User: The target is a bacterial DUF5666 domain-containing protein.

Target sequence: MLRMSLALFLIATPAFAHHGWGGQEEAVTSLTGTVVQGVSMAGPHATMTIKVANDVWDLTLAPPPRAERAGLKEGLIPVGATVMVRGNRNLDHAKHEMKTIYIKHGAAEYHVYPDRE

Starting nanobody, numbered sequentially along the chain: QVQLQESGGGLVQAGGSLRLSCAASERPSSNTSVGWFRQGPGKEREFAAAIIWLFGIAYYADSVKGRFTISRDNDKNTVYLQMNSLKPDDTAVYYCAATGPGGRLTGYSPEYYAYWGQGTQVTVSS

Predicted starting complex, target first:
Amino acid sequence: MLRMSLALFLIATPAFAHHGWGGQEEAVTSLTGTVVQGVSMAGPHATMTIKVANDVWDLTLAPPPRAERAGLKEGLIPVGATVMVRGNRNLDHAKHEMKTIYIKHGAAEYHVYPDRE
Amino acid sequence: QVQLQESGGGLVQAGGSLRLSCAASERPSSNTSVGWFRQGPGKEREFAAAIIWLFGIAYYADSVKGRFTISRDNDKNTVYLQMNSLKPDDTAVYYCAATGPGGRLTGYSPEYYAYWGQGTQVTVSS
């Protein structure tokens, strides 16, 4: 009874709080899509936008210093490019949002959060 | 600062259609989405539809996909939401919203939207 009650509380995502990924699935999701906007360093996190079939995906990469250390910069991945990304999508599947851990563009690989891979 | 003004709300029978308009006081930035959130009675504000202004690329919540169509008129700085096959569950205040400069190009969550209209009521009767 207590173990089942603790599992229900885990639906409130305490595991994501331990990893700083509040509100995201614990499982890693892989997406392949077409770049709508490449890496943007404009906000507190670097972001990217891709289209996967008919869905626009909002990708959070990392704070700009971490994104830069992973080798990302504005202009690097052009609009129209095909990328494969991995990360943890929002628990609410109505929100096509991902906290991104890895990006592949052709032969180039970007390990944004290698410890989460 | 962009100002957003909604119009076109009203009362409609289930199965009917309504078209909402959102006029922006100035041309939206190329790095923005303009779209619609809705808040039903006793519910939280939820994403409905948005369009990436520069590219005209629309994206939708699953609950409205296939029934709602968002479009823009670049010359009038206006976004339209065509709502077809309306259901009582579509009853809500509909808010026009835009992402801000220096923010995200897209967003499904209200916190990514910097500019908000006053809202327009849509009521769908059975």

Reply: All structures and binding effects here are predicted by computer, not measured in a laboratory.

User: Does the L105Q/T106I/Y108M variant bind more tightly than the starting design?

Reply: No; predicted binding is far weaker, with no reliable pose. In the starting CDR3 loop, L105 rests against target Q37 and T49, and T106 against V56. Y108 lies along target V56, K95, H96 and E97, hydrogen-bonding to H96 and the V56 backbone. Methionine lacks its ring and hydroxyl, a plausible cost, though the mutations cannot be separated.

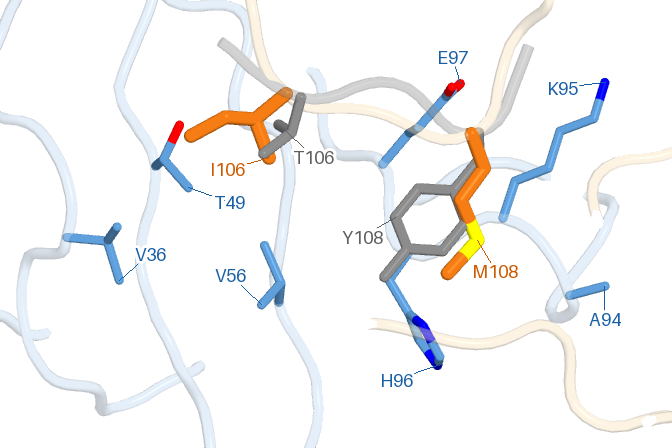
Y108M and T106I overlaid on the starting pose near target V56 and H96, with old side chains gray, new ones orange and target residues blue. These views use one predicted model apiece and draw its polar contacts as dashes; the discussion ignores those that don't recur across predictions.

User: Does N31S/T106V improve affinity?

Reply: Yes, predicted affinity improves, and this becomes the working design. In CDR1, S31 gives up N31's hydrogen bond to target Q37, which the binder's G103 backbone now engages. Valine replaces threonine's hydroxyl with a methyl and reaches target T49 and D58 as well as V56. Binder R104 and Y108 also settle against D58. A snugger nonpolar fit at 106 may explain the gain, but N31S could contribute.

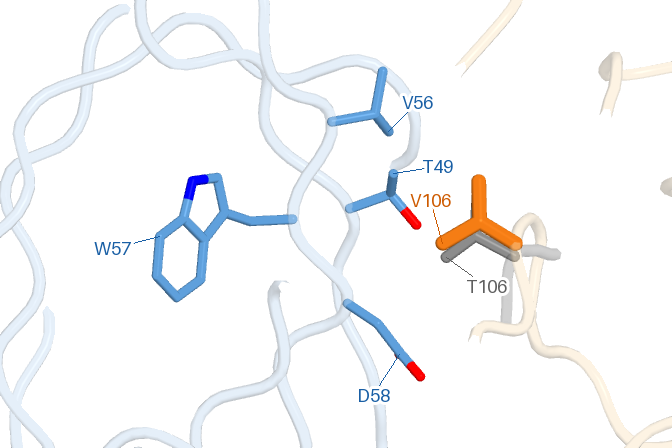
T106V beside target T49, V56 and D58.

User: Does A58T/V106I enhance binding?

Reply: No, it reduces predicted binding. In CDR2, T58 grazes target V56, where alanine had no steady contact. The larger I106 adds target W57, and binder S109 gains a hydrogen bond to K95. However, G103 loses its bond to target Q37 and Y108 leaves D58, which may outweigh those gains.

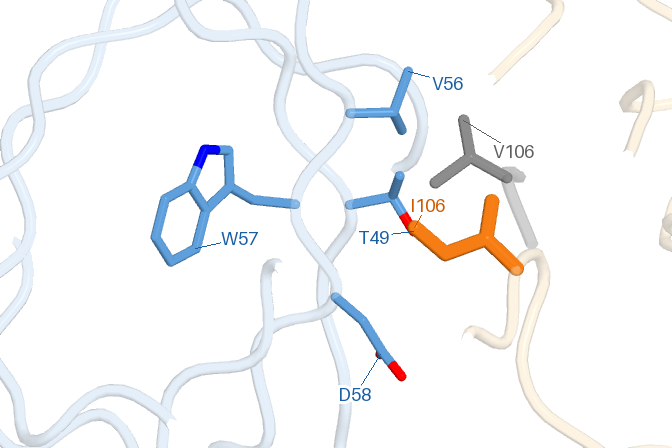
V106I beside target T49, V56, W57 and D58.

User: Is G102I/G103N/Y108I harmful or helpful to the complex?

Reply: Very harmful in the prediction, which finds no dependable placement. In the working design, the backbones of G102 and G103 hydrogen-bond to target G43 and Q37, respectively. Side chains there could restrict the loop's shape, while isoleucine cannot supply Y108's hydrogen bonds.

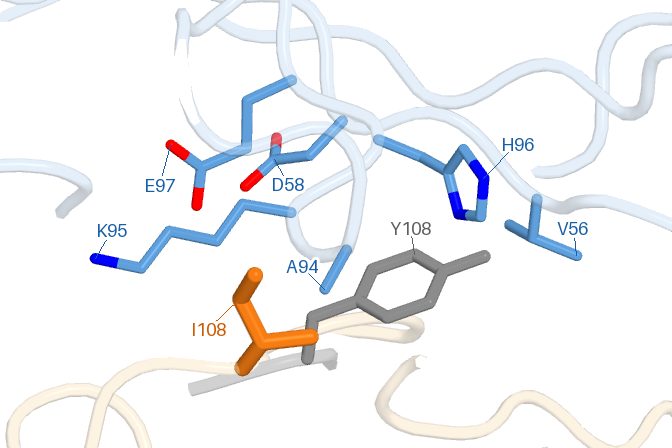
Y108I near target V56, K95, H96 and E97.

User: Is L54R/A58T/V106I bad news for binding?

Reply: Neither good nor bad: predicted binding is about level, so the working design stays. T58 and I106 make the same contacts as in round three. Binder F55 gains contact with target V36 and binder D62 moves away from the like-charged target D55, while Y108 again leaves D58. L54R, the only difference from that round, seems to offset the loss, although neither residue at CDR2 position 54 steadily touches the target.

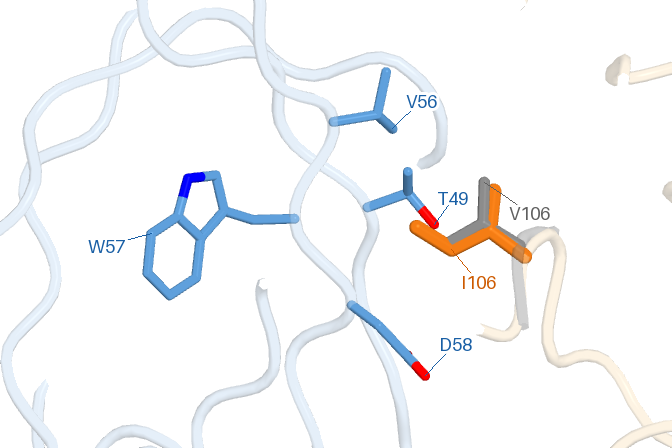
V106I among target T49, V56, W57 and D58.

User: Does I57V/R104S bind more tightly than the working design?

Reply: No; predicted binding is much weaker, and the pose is uncertain. Binder I57 only brushes target V36 and V56, but R104 lies against T47, forms a salt bridge with D58 and hydrogen-bonds to T60. Serine has neither the reach nor the charge, making it the likelier cause.

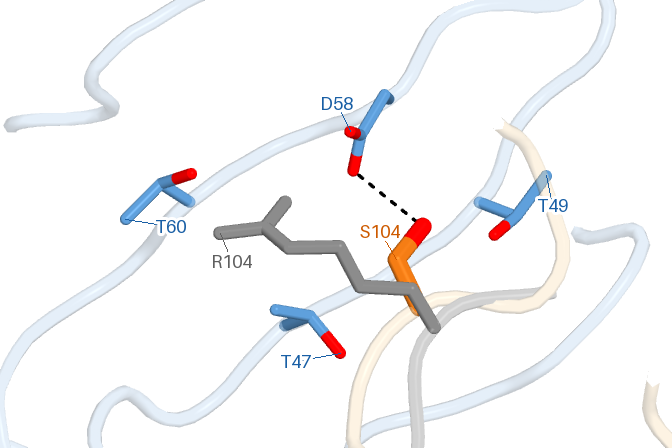
R104S near target T47, D58 and T60.

User: Does L105E/V106W improve affinity?

Reply: No, predicted affinity drops sharply, and no convincing complex forms. Glutamate brings a charge where leucine rests against target Q37 and T49. Tryptophan may be too bulky for valine's place among target T49, V56 and D58.

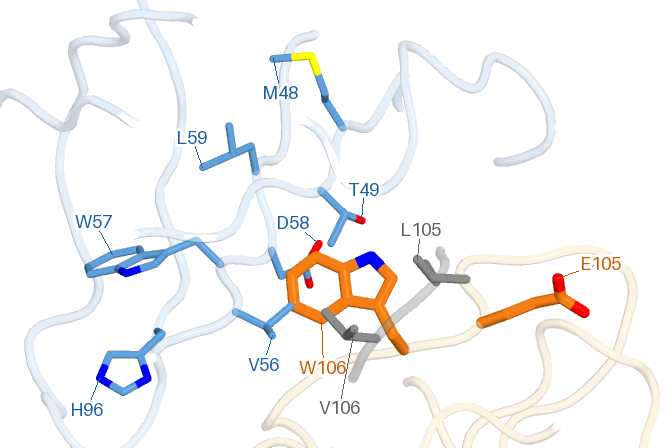
V106W and L105E overlaid on the working design's pose near target T49, V56 and D58.

User: Does G102Y/G103T/Y108M enhance binding?

Reply: No, it greatly reduces predicted binding, leaving the pose unresolved. As in round four, the glycines that bond to target G43 and Q37 change together with Y108. Loop strain, loss of the tyrosine's contacts, or both could be responsible.

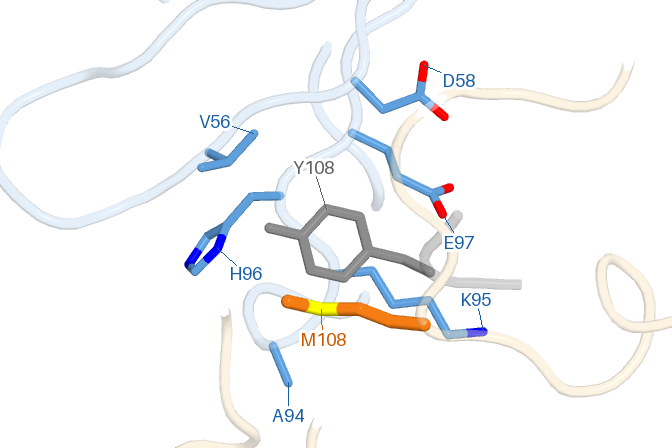
Y108M near target V56, K95, H96 and E97.

User: Is L105N/Y108F harmful or helpful?

Reply: Strongly harmful, with no trustworthy pose predicted. Phenylalanine keeps the ring but lacks the hydroxyl for bonding to the target's V56 backbone. Asparagine is also shorter and more polar than leucine, perhaps covering target Q37 and T49 poorly.

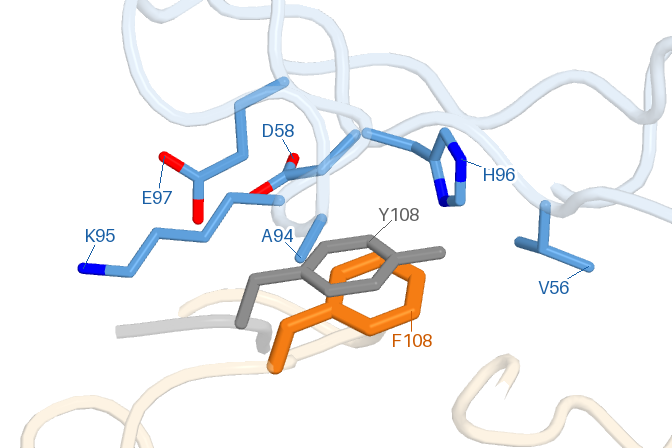
Y108F near target V56, K95, H96 and E97.

User: Is G102P/Y108F/S109D bad news?

Reply: Yes, very bad news for predicted binding, and the binder has no clear placement. Proline stiffens the backbone where G102 pairs with target G43, and position 108 again loses its hydroxyl. Binder S109 hydrogen-bonds to target E97, which could repel an aspartate.

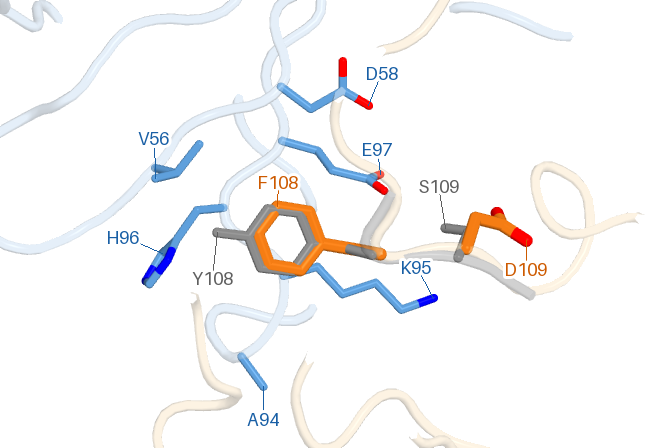
Y108F and S109D near target V56, K95, H96 and E97.

User: Does Y59R/V106L bind more tightly?

Reply: No; predicted binding is far weaker, without a settled pose. Binder Y59, in CDR2, and V106 both lean on target V56. Arginine brings charge to that nonpolar contact, and leucine branches farther from the backbone than valine, so either might spoil the fit.

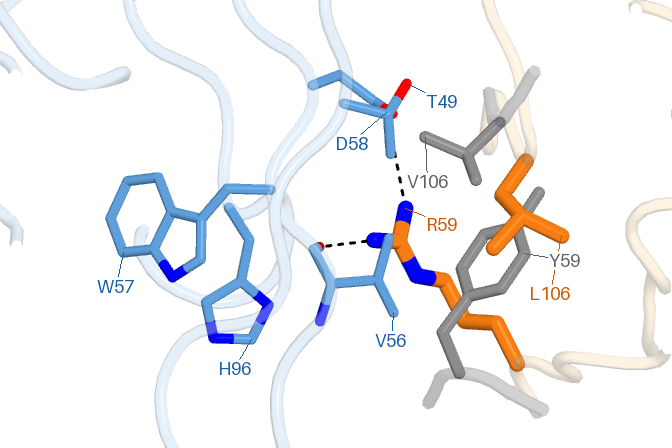
V106L and Y59R around target T49, V56 and D58.

User: Does R104Y/S109R improve affinity?

Reply: No, predicted affinity falls steeply, and the arrangement is uncertain. Tyrosine cannot replace R104's salt bridge to target D58. Arginine at 109 could in principle pair with target E97, but it is much larger than serine, and the positive target K95 is nearby.

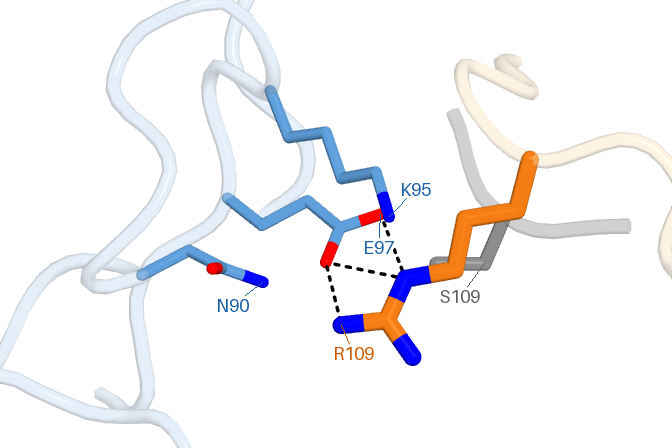
S109R near target N90, K95 and E97.

User: Does I57P/Y59W/Y112V enhance binding?

Reply: No, it markedly reduces predicted binding, and no credible pose emerges. Binder I57 only skims target V36 and V56, as CDR3's Y112 does D58 and E97, so those contacts explain little. Proline may distort CDR2, or tryptophan may crowd Y59's spot against target V56.

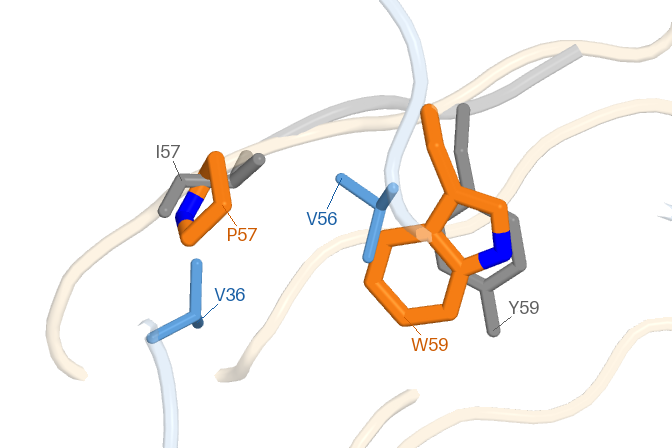
I57P and Y59W near target V36 and V56.

User: Is G103M/Y108F harmful or helpful?

Reply: Severely harmful in the prediction, with no firm placement. Methionine adds bulk where G103's backbone bonds to target Q37, and phenylalanine again removes the hydroxyl at 108. Y108F always comes with other mutations, so its own cost remains an inference.

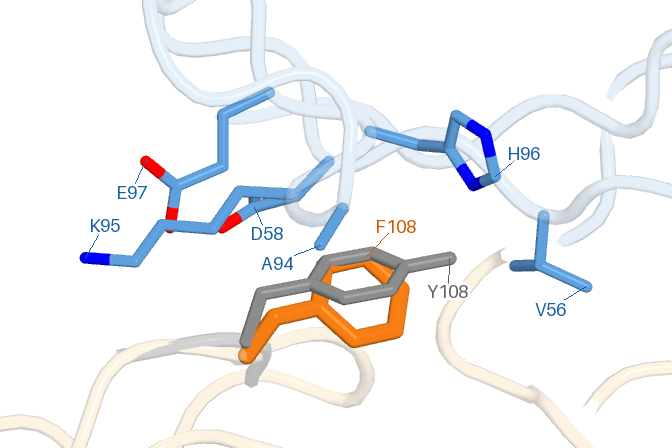
Y108F overlaid on the working design's pose near target V56 and H96.

User: Is R104L/Y108L bad news?

Reply: Yes, predicted binding is much worse, and the pose cannot be trusted. Leucine side chains cannot reproduce R104's polar bonds to target D58 and T60, or Y108's to V56 and H96. Nonpolar bulk alone seems insufficient for this pair of positions.

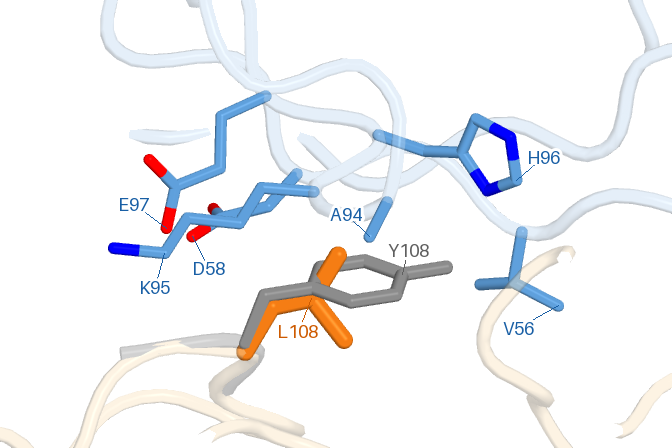
Y108L near target V56, D58 and H96.

User: Does Y59L/S109D bind more tightly?

Reply: No; predicted binding is far weaker, although a pose is retained. L59 still meets target V56, but D109 only grazes E97 in place of serine's hydrogen bond, suggesting charge repulsion. G103 also loses target Q37, and V106 loses T49. Binder F55 reaching target V36 and binder D62 leaving target D55 apparently do not compensate.

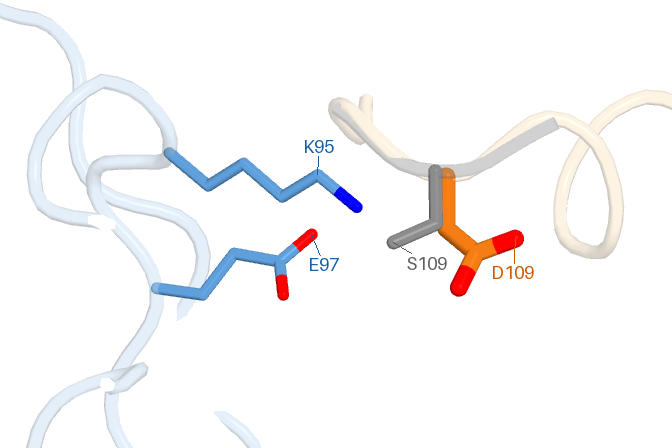
S109D beside target K95 and E97.

User: Does S30G/L54R/V106I improve affinity?

Reply: Yes, predicted affinity improves, making this the working design. I106 adds target W57 to valine's contacts, and R54 lightly touches target Q37, which leucine did not steadily reach. Y108 leaves target D58, but G103 keeps its Q37 bond. CDR1 position 30 has no steady contact before or after. V106I also appears in a weaker and a level variant, so the credit belongs to the combination.

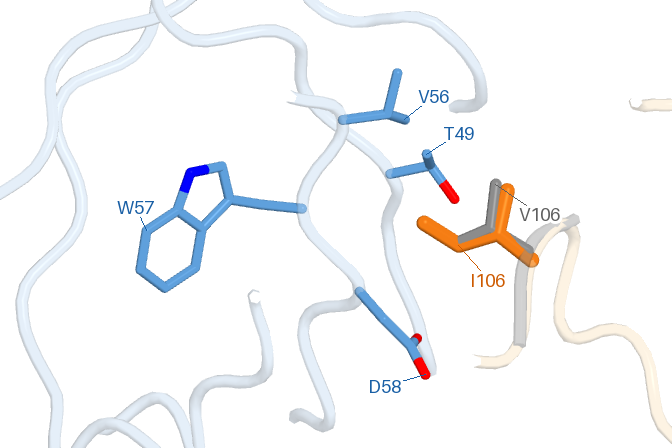
V106I against target T49, V56, W57 and D58.

User: Which design is best overall, and what does this target want from a binder?

Reply: The best is that last design, carrying S30G/N31S/L54R/T106I relative to the start. It has a confidently modelled interface and far better predicted binding than the starting nanobody.

Final sequence: QVQLQESGGGLVQAGGSLRLSCAASERPSGSTSVGWFRQGPGKEREFAAAIIWRFGIAYYADSVKGRFTISRDNDKNTVYLQMNSLKPDDTAVYYCAATGPGGRLIGYSPEYYAYWGQGTQVTVSS

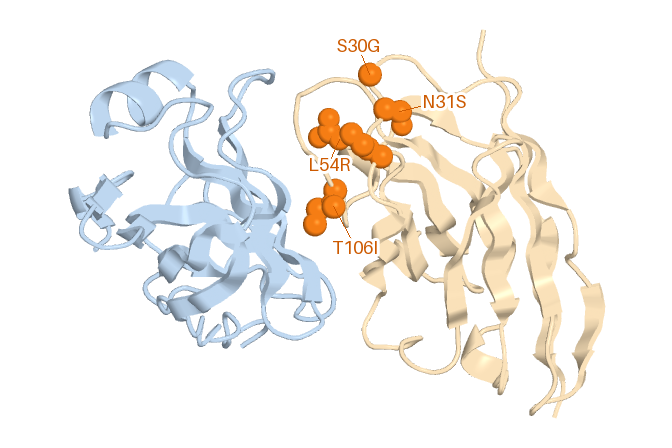
The final complex, with the target pale blue, the binder pale orange and side chains that differ from the start as orange spheres.

The predictions favor an interface carried by CDR3. Glycines at binder 102 and 103 offer backbone hydrogen bonds to target G43, Q37 and S40. Arginine at 104 pairs with target D58 and bonds to T60. Leucine at 105 covers target V36, Q37 and T49, while valine or, in a suitable combination, isoleucine at 106 fits against T49, V56 and D58. Tyrosine at 108 bonds to the target's V56 backbone and lies along K95, H96 and E97, and a small, neutral serine at 109 bonds to E97. Outside CDR3, binder Y59 rests on target V56, and framework K65 forms a salt bridge with target D55.

The predictions disfavor replacing the two glycines, R104 or Y108, and placing polar residues at 105, leucine or tryptophan at 106, or a charge at 109. Those mutations all come in combinations, so each individual warning is an inference.